# Mutational analysis of a minibinder against a bacterial acyltransferase

The starting design was an 80-residue minibinder, modelled with two of its strands lying against a bacterial acyltransferase.

Target: MINNNAVIISDQLTISIGKLCLIGLNFNVINSDFHGIEKNSRRGQASVKRKDVTIGDNVFVGNNVSILKGVIVGNNVVIANGSIVTKSIPDNAIVGGNPARIIRYL

Starting design: SKILSVIIIDKGIDKPLILTITIDKDGNVRVIVKDKDGKVLAVIEVDANGNVLKKDVSPSLKVRVYVDKDGNLVIVIYED

In the first strand, binder Val6, Ile8 and Asp10 formed backbone hydrogen bonds with target Ile17, Ile15 and Leu13, respectively. In the second, binder Leu19, Ile21 and Ile23 bonded likewise to target Val29, Phe27 and Ile23. All structures and outcomes here were computed, and none was measured in an assay. Each mutant was built on, and compared with, the best design up to that point, termed the reference. Mutations always refer to the binder.

## 1. Lys34Arg

With Lys34Arg, predicted binding was essentially unaffected. The lysine, in the binder's third strand, had no consistent contact with the target, and arginine only grazed target Asn28. The starting design remained the reference.

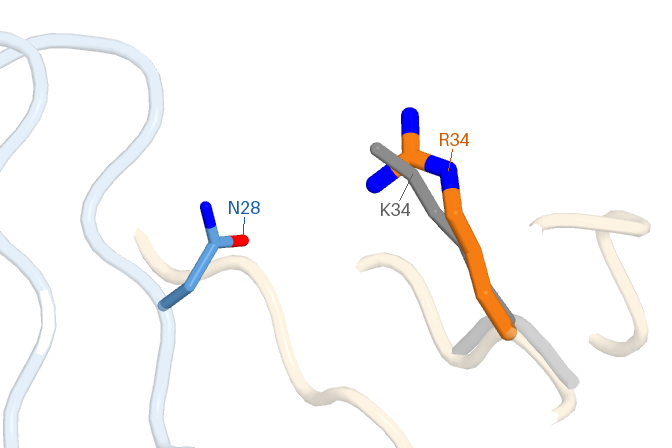
Lys34Arg beside target Asn28, with the old side chain in gray, the new in orange and target residues in blue. Each close-up shows one of several predicted models, with close polar atoms joined by dashes; the text follows the consensus of the predictions, so the two can differ.

## 2. Ile21Met/Arg30Met

Engineered into the reference, Ile21Met/Arg30Met greatly loosened predicted binding. Binder Ile21 had nestled among target Ile15, Ile17 and Phe27, whereas third-strand Arg30 had no lasting contact. The mutant could not be placed reliably. Position 21 was the likelier cause, although this pair could not establish that.

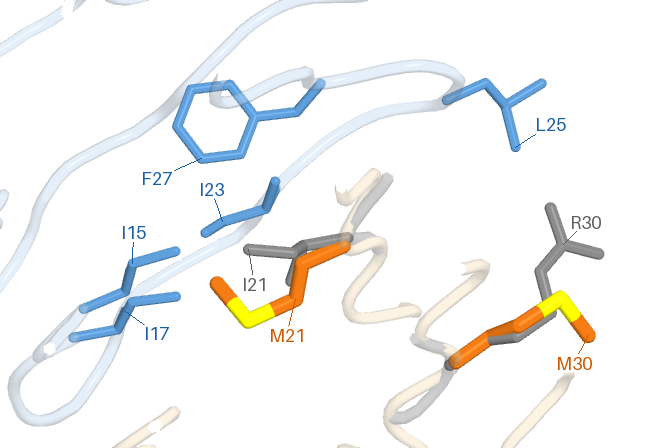
Ile21Met/Arg30Met, overlaid on the reference pose, with target Ile15, Ile17 and Phe27.

## 3. Lys25Pro

Following Lys25Pro, the target was predicted to be bound about as well as by the reference. Proline kept this loop position's contact with target Leu22, and binder Ile3 newly met target Leu20. The lysine's charge seemed dispensable, but the mutation was not retained.

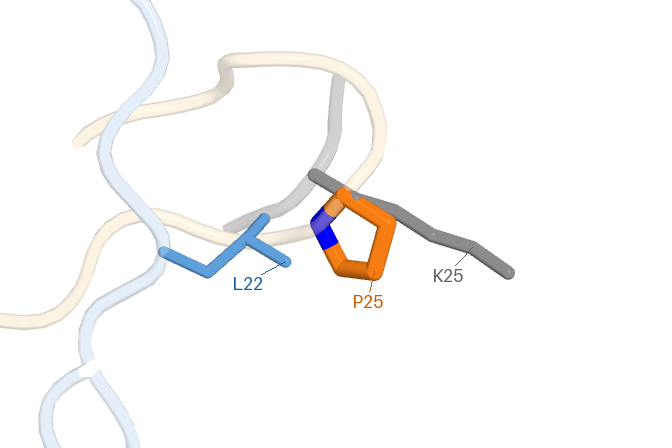
Lys25Pro beside target Leu22.

## 4. Lys15Gly/Pro16Arg

In the case of Lys15Gly/Pro16Arg, predicted binding suffered severely. In this binder loop, Pro16 had rested against target Phe34, while Lys15 had no regular partner. No dependable binding mode emerged. Introducing glycine and removing proline could each have made the loop too flexible.

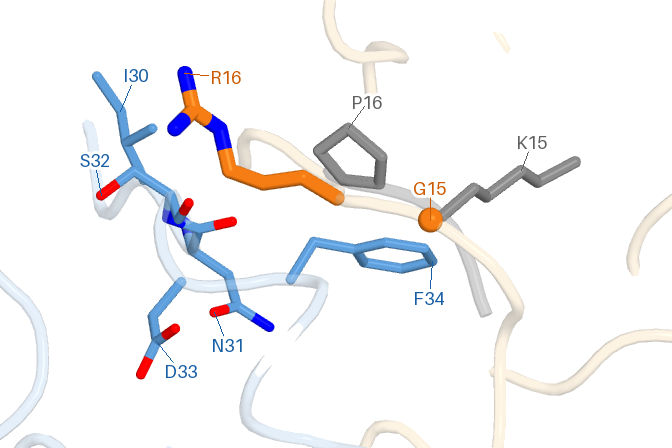
Lys15Gly/Pro16Arg, superimposed on the reference pose, near target Asn31 and Phe34.

## 5. Ser5Glu/Lys11Arg

Introduced together, Ser5Glu/Lys11Arg markedly weakened predicted binding. Binder Ser5, just before the first strand, had lain against target Gly18, and Lys11, at the strand's end, against target Ile9. The mutant's placement was uncertain. Glutamate may have been too large for the serine's site, but arginine could also have contributed.

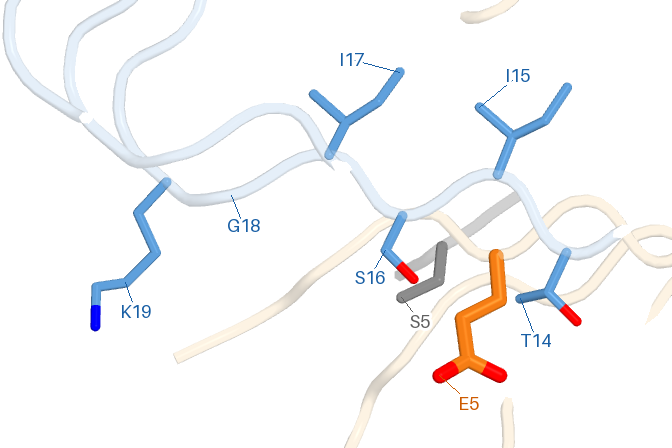
Ser5Glu near target Ile17, Gly18 and Lys19.

## 6. Ile21Met

After Ile21Met alone, the target was expected to be bound far less well, and again no reliable arrangement was found. This mutation was therefore sufficient for a loss like that of mutant 2. Hydrophobicity was apparently not enough: β-branched isoleucine favors a strand and probably fitted target Ile15, Ile17 and Phe27 better than flexible methionine.

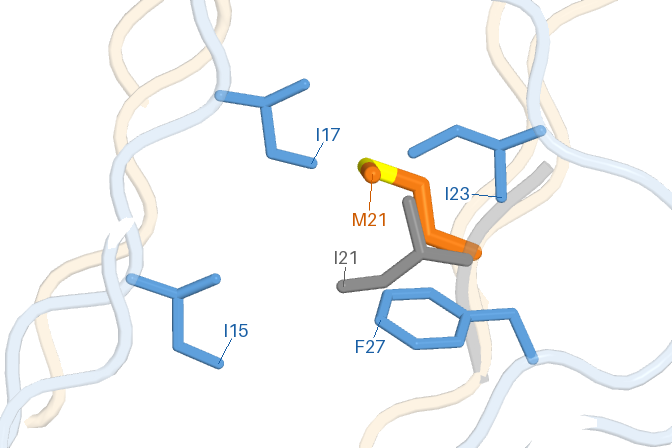
Ile21Met, overlaid on the reference pose, among target Ile15, Ile17, Ile23 and Phe27.

## 7. Ile8His/Asp14Leu

For Ile8His/Asp14Leu, computed binding fell steeply, leaving the complex poorly defined. Binder Ile8 had paired through its backbone with target Ile15, while loop residue Asp14 had no persistent contact. The more polar histidine may have disturbed strand pairing, though the two effects were not separated.

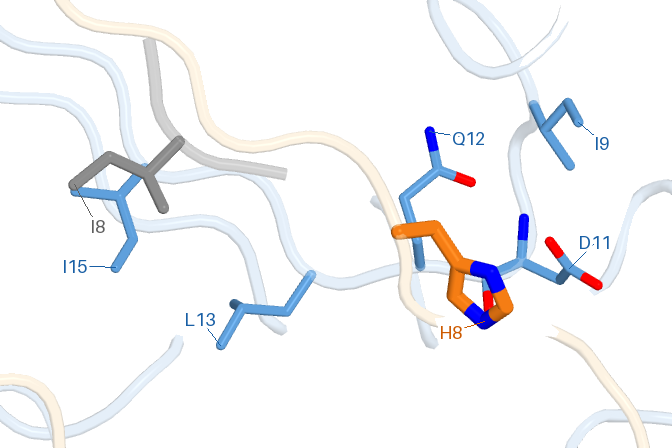
Ile8His, superimposed on the reference pose, near target Leu13 and Ile15.

## 8. Leu4Met

Placed in the reference, Leu4Met loosened predicted binding. The leucine, in the binder's N-terminal loop, had leaned on target Lys19. With no trustworthy geometry for the mutant, the contacts left the cost of this conservative exchange unexplained.

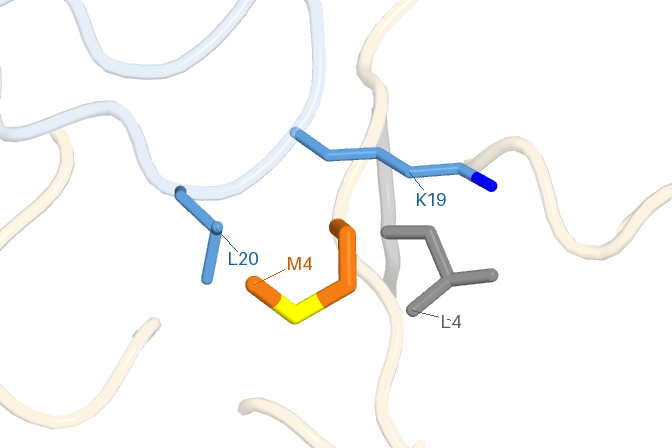
Leu4Met beside target Lys19 and Leu20.

## 9. Ile9Phe

Following Ile9Phe, the target was predicted to be held less well. Binder Ile9, in the first strand, had sat against target Gln12, and the mutant could not be positioned with confidence. The aromatic ring was perhaps too bulky there.

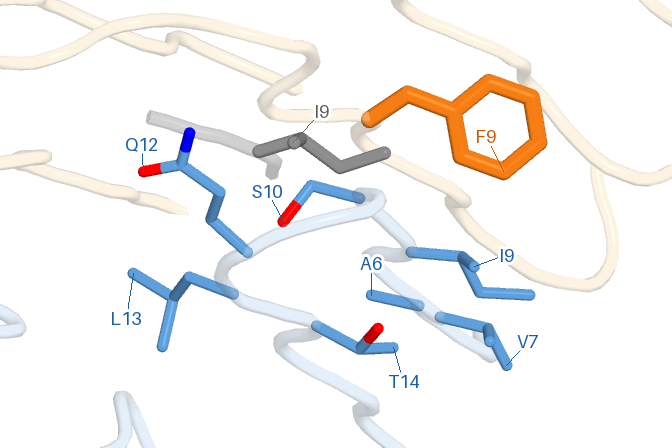
Ile9Phe near target Gln12, Leu13 and Thr14.

## 10. Leu4Arg

With Leu4Arg, predicted binding deteriorated sharply, and no settled position emerged. A positive charge replacing the leucine beside target Lys19 could have been repelled. That would account for a larger loss than with methionine, although both results suggested a preference for leucine's shape.

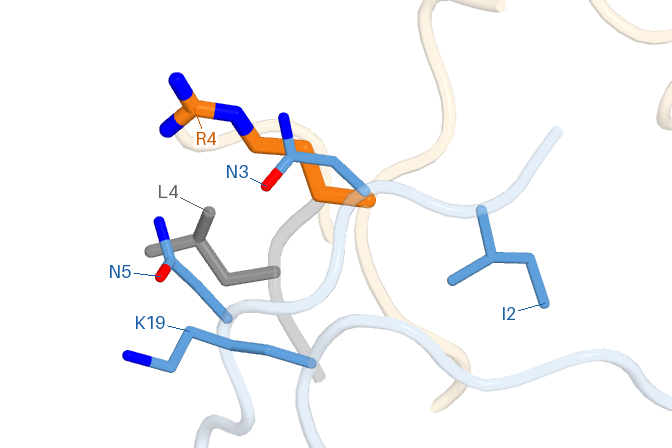
Leu4Arg near target Asn5 and Lys19.

## 11. Asp10Gln/Lys25Phe

Engineered into the reference, Asp10Gln/Lys25Phe greatly tightened predicted binding. Gln10 kept the aspartate's backbone bond and side-chain contact with target Leu13, and Phe25 took over the contact with target Leu22. Binder Gly12 also gained a backbone hydrogen bond to target Asp11. Both mutations removed a charge beside a leucine, which plausibly helped, but neither could be credited individually. This mutant became the reference.

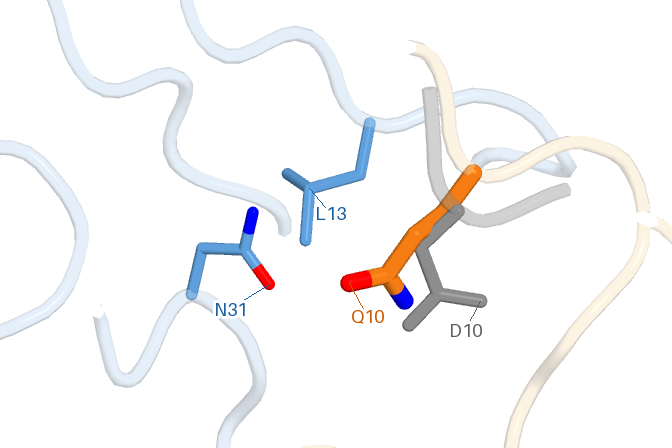
Asp10Gln with target Leu13 and Asn31.

## 12. Thr22Leu

After Thr22Leu, the target was expected to be bound less well than by the new reference. The second-strand threonine had only brushed target residues 23 to 26, whereas leucine pressed against Gly24 and Leu25. Binder Leu4 and Leu17 gained backbone bonds to target Lys19 and Asn31, but the Gly12 bond to target Asp11 disappeared. The larger side chain may have shifted the binder's seating.

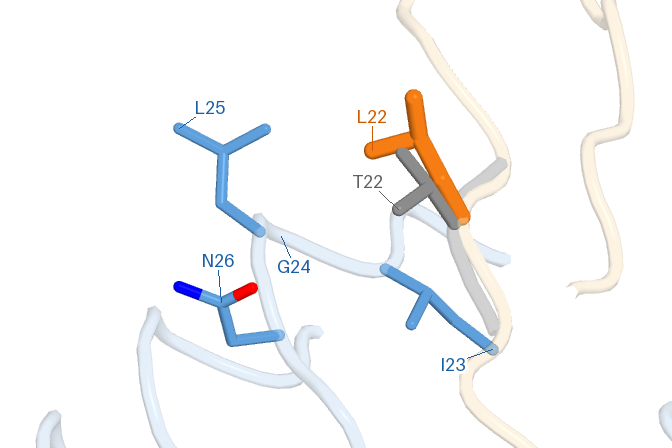
Thr22Leu against target Ile23, Gly24, Leu25 and Asn26.

## 13. Gln10Pro

In the case of Gln10Pro, predicted binding suffered heavily, and the binder's position became uncertain. Gln10 had been hydrogen bonded through its backbone to target Leu13. Proline lacks an amide hydrogen and distorts strands, so it probably disrupted that pairing.

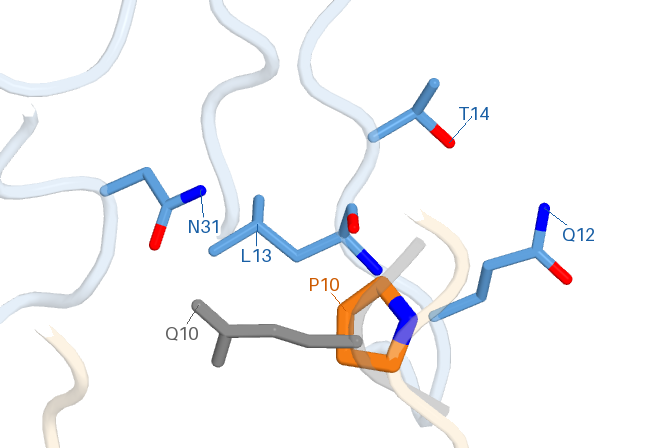
Gln10Pro, overlaid on the reference pose, near target Gln12, Leu13 and Thr14.

## 14. Ile9Phe

Introduced into the current reference, Ile9Phe strongly weakened predicted binding. The ring lay against target Thr14 instead of Gln12, and the bond between binder Gly12 and target Asp11 was lost. Phenylalanine was thus disfavored in both backgrounds, possibly because its bulk displaced this end of the strand.

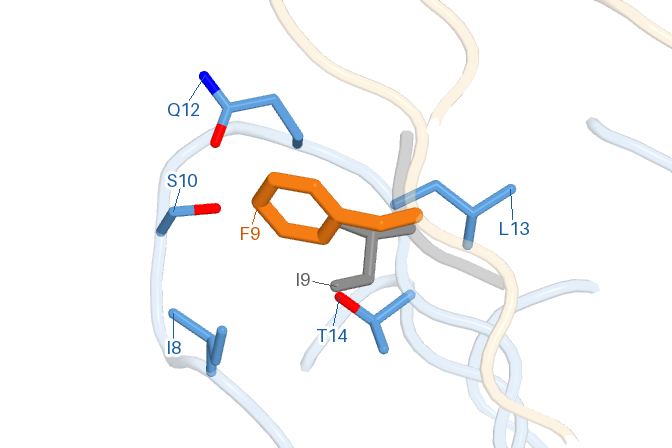
Ile9Phe with target Gln12, Leu13 and Thr14.

## 15. Ser5Phe/Lys11Asn

Following Ser5Phe/Lys11Asn, predicted binding was far poorer, with no credible placement. Binder Ser5 had adjoined target Gly18, while Lys11 had lightly touched target Asp11 and Gln12. As in mutant 5, crowding at position 5 was plausible, but both mutants also removed Lys11.

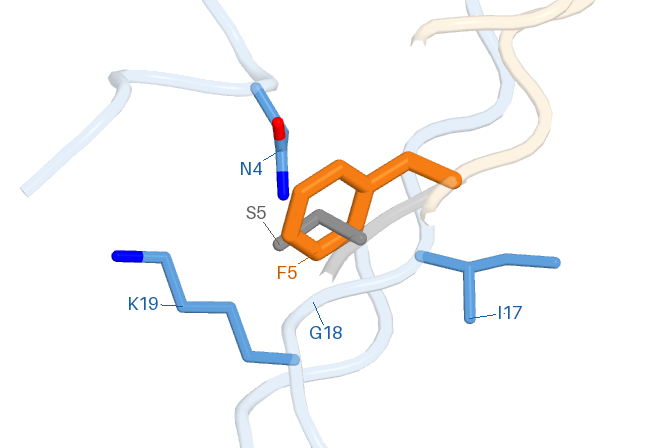
Ser5Phe near target Ile17, Gly18 and Lys19.

## 16. Ile23Tyr

For Ile23Tyr, computed binding dropped drastically, and the complex was ill defined. Binder Ile23, in the second strand, had fitted against target Ile17 and Ile23 and shared a backbone bond with the latter. Tyrosine's ring and hydroxyl probably suited this aliphatic patch poorly.

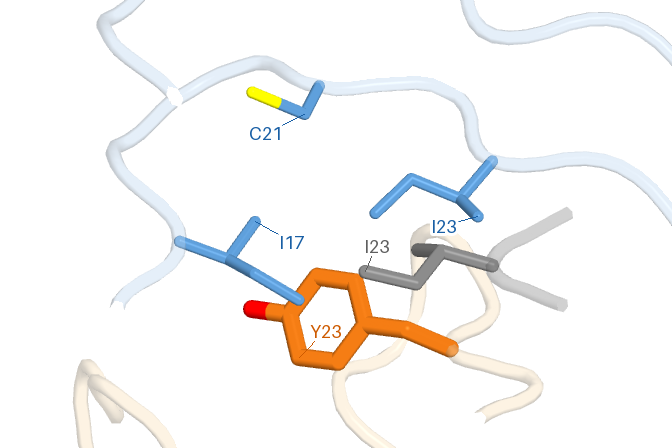
Ile23Tyr near target Ile17, Cys21 and Ile23.

## 17. Gln10Val

Placed in the reference, Gln10Val tightened predicted binding. Valine kept the backbone bond to target Leu13 but lost the side-chain contact, so additional packing did not explain the gain. Its strong strand propensity may have steadied the pairing, consistent with the result for proline. This mutant became the reference.

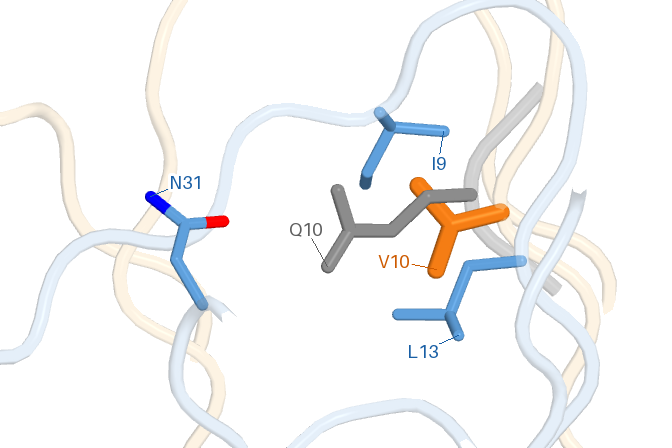
Gln10Val with target Ile9, Leu13 and Asn31.

## 18. Thr22Trp/Lys39Glu

After Thr22Trp/Lys39Glu, the target was expected to be bound far less well. Like leucine, tryptophan replaced the threonine's glancing contacts with closer ones to target Gly24 and Leu25, and binder Val10 now touched target Leu13. Loop position 39 had no stable contact before or after. Bulk at position 22 was the likelier cause, though the charge reversal could not be excluded.

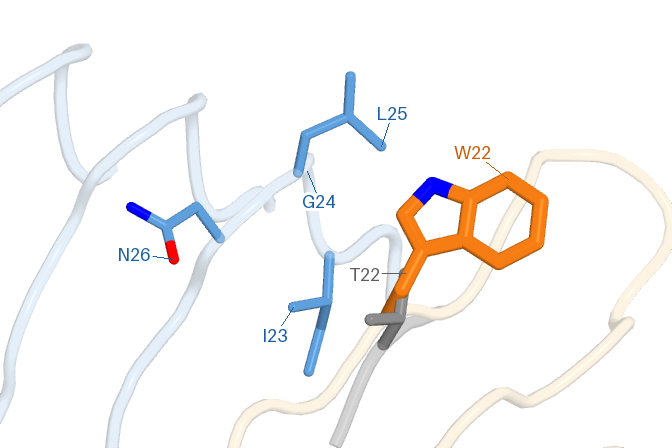
Thr22Trp against target Ile23, Gly24, Leu25 and Asn26.

## The final design and the target's preferences

The best design was mutant 17, which differed from the start by Asp10Val/Lys25Phe and was predicted to bind far better, through a confidently modelled interface.

Final design: SKILSVIIIVKGIDKPLILTITIDFDGNVRVIVKDKDGKVLAVIEVDANGNVLKKDVSPSLKVRVYVDKDGNLVIVIYED

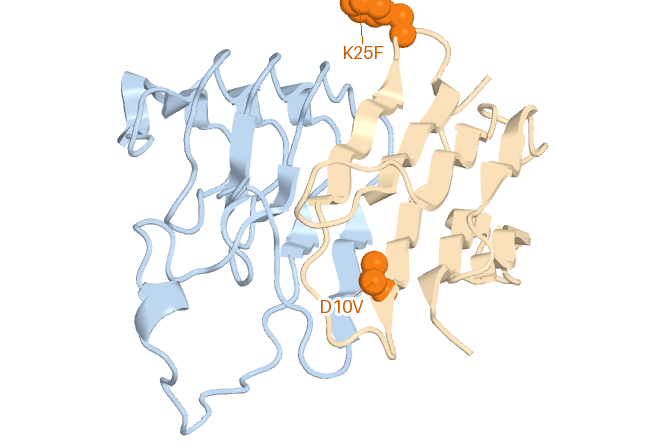
The final complex, with the target in pale blue, the binder in pale orange and the side chains changed from the start as orange spheres.

The predictions favored a binder that paired strands with the target. Binder Val6, Ile8, Val10 and Gly12 bonded through the backbone to target Ile17, Ile15, Leu13 and Asp11, while binder Ile21 and Ile23 bonded to target Phe27 and Ile23. Binder Val6, Ile21 and Ile23 also converged on target Ile17, and Thr20 hydrogen bonded to target Asn28.

Compact, β-branched side chains were preferred along these binder strands: isoleucine at 9, 21 and 23, valine at 10 and threonine at 22. Leucine was favored at 4. Phenylalanine at 25, beside target Leu22, and retention of Ser5, Ile8, Lys11 and Pro16 were supported only by paired mutations. The predictions argued against proline at 10, aromatic rings at 9 and 23, methionine at 4 and 21, arginine near target Lys19, and added bulk at 22, even where it made closer contact.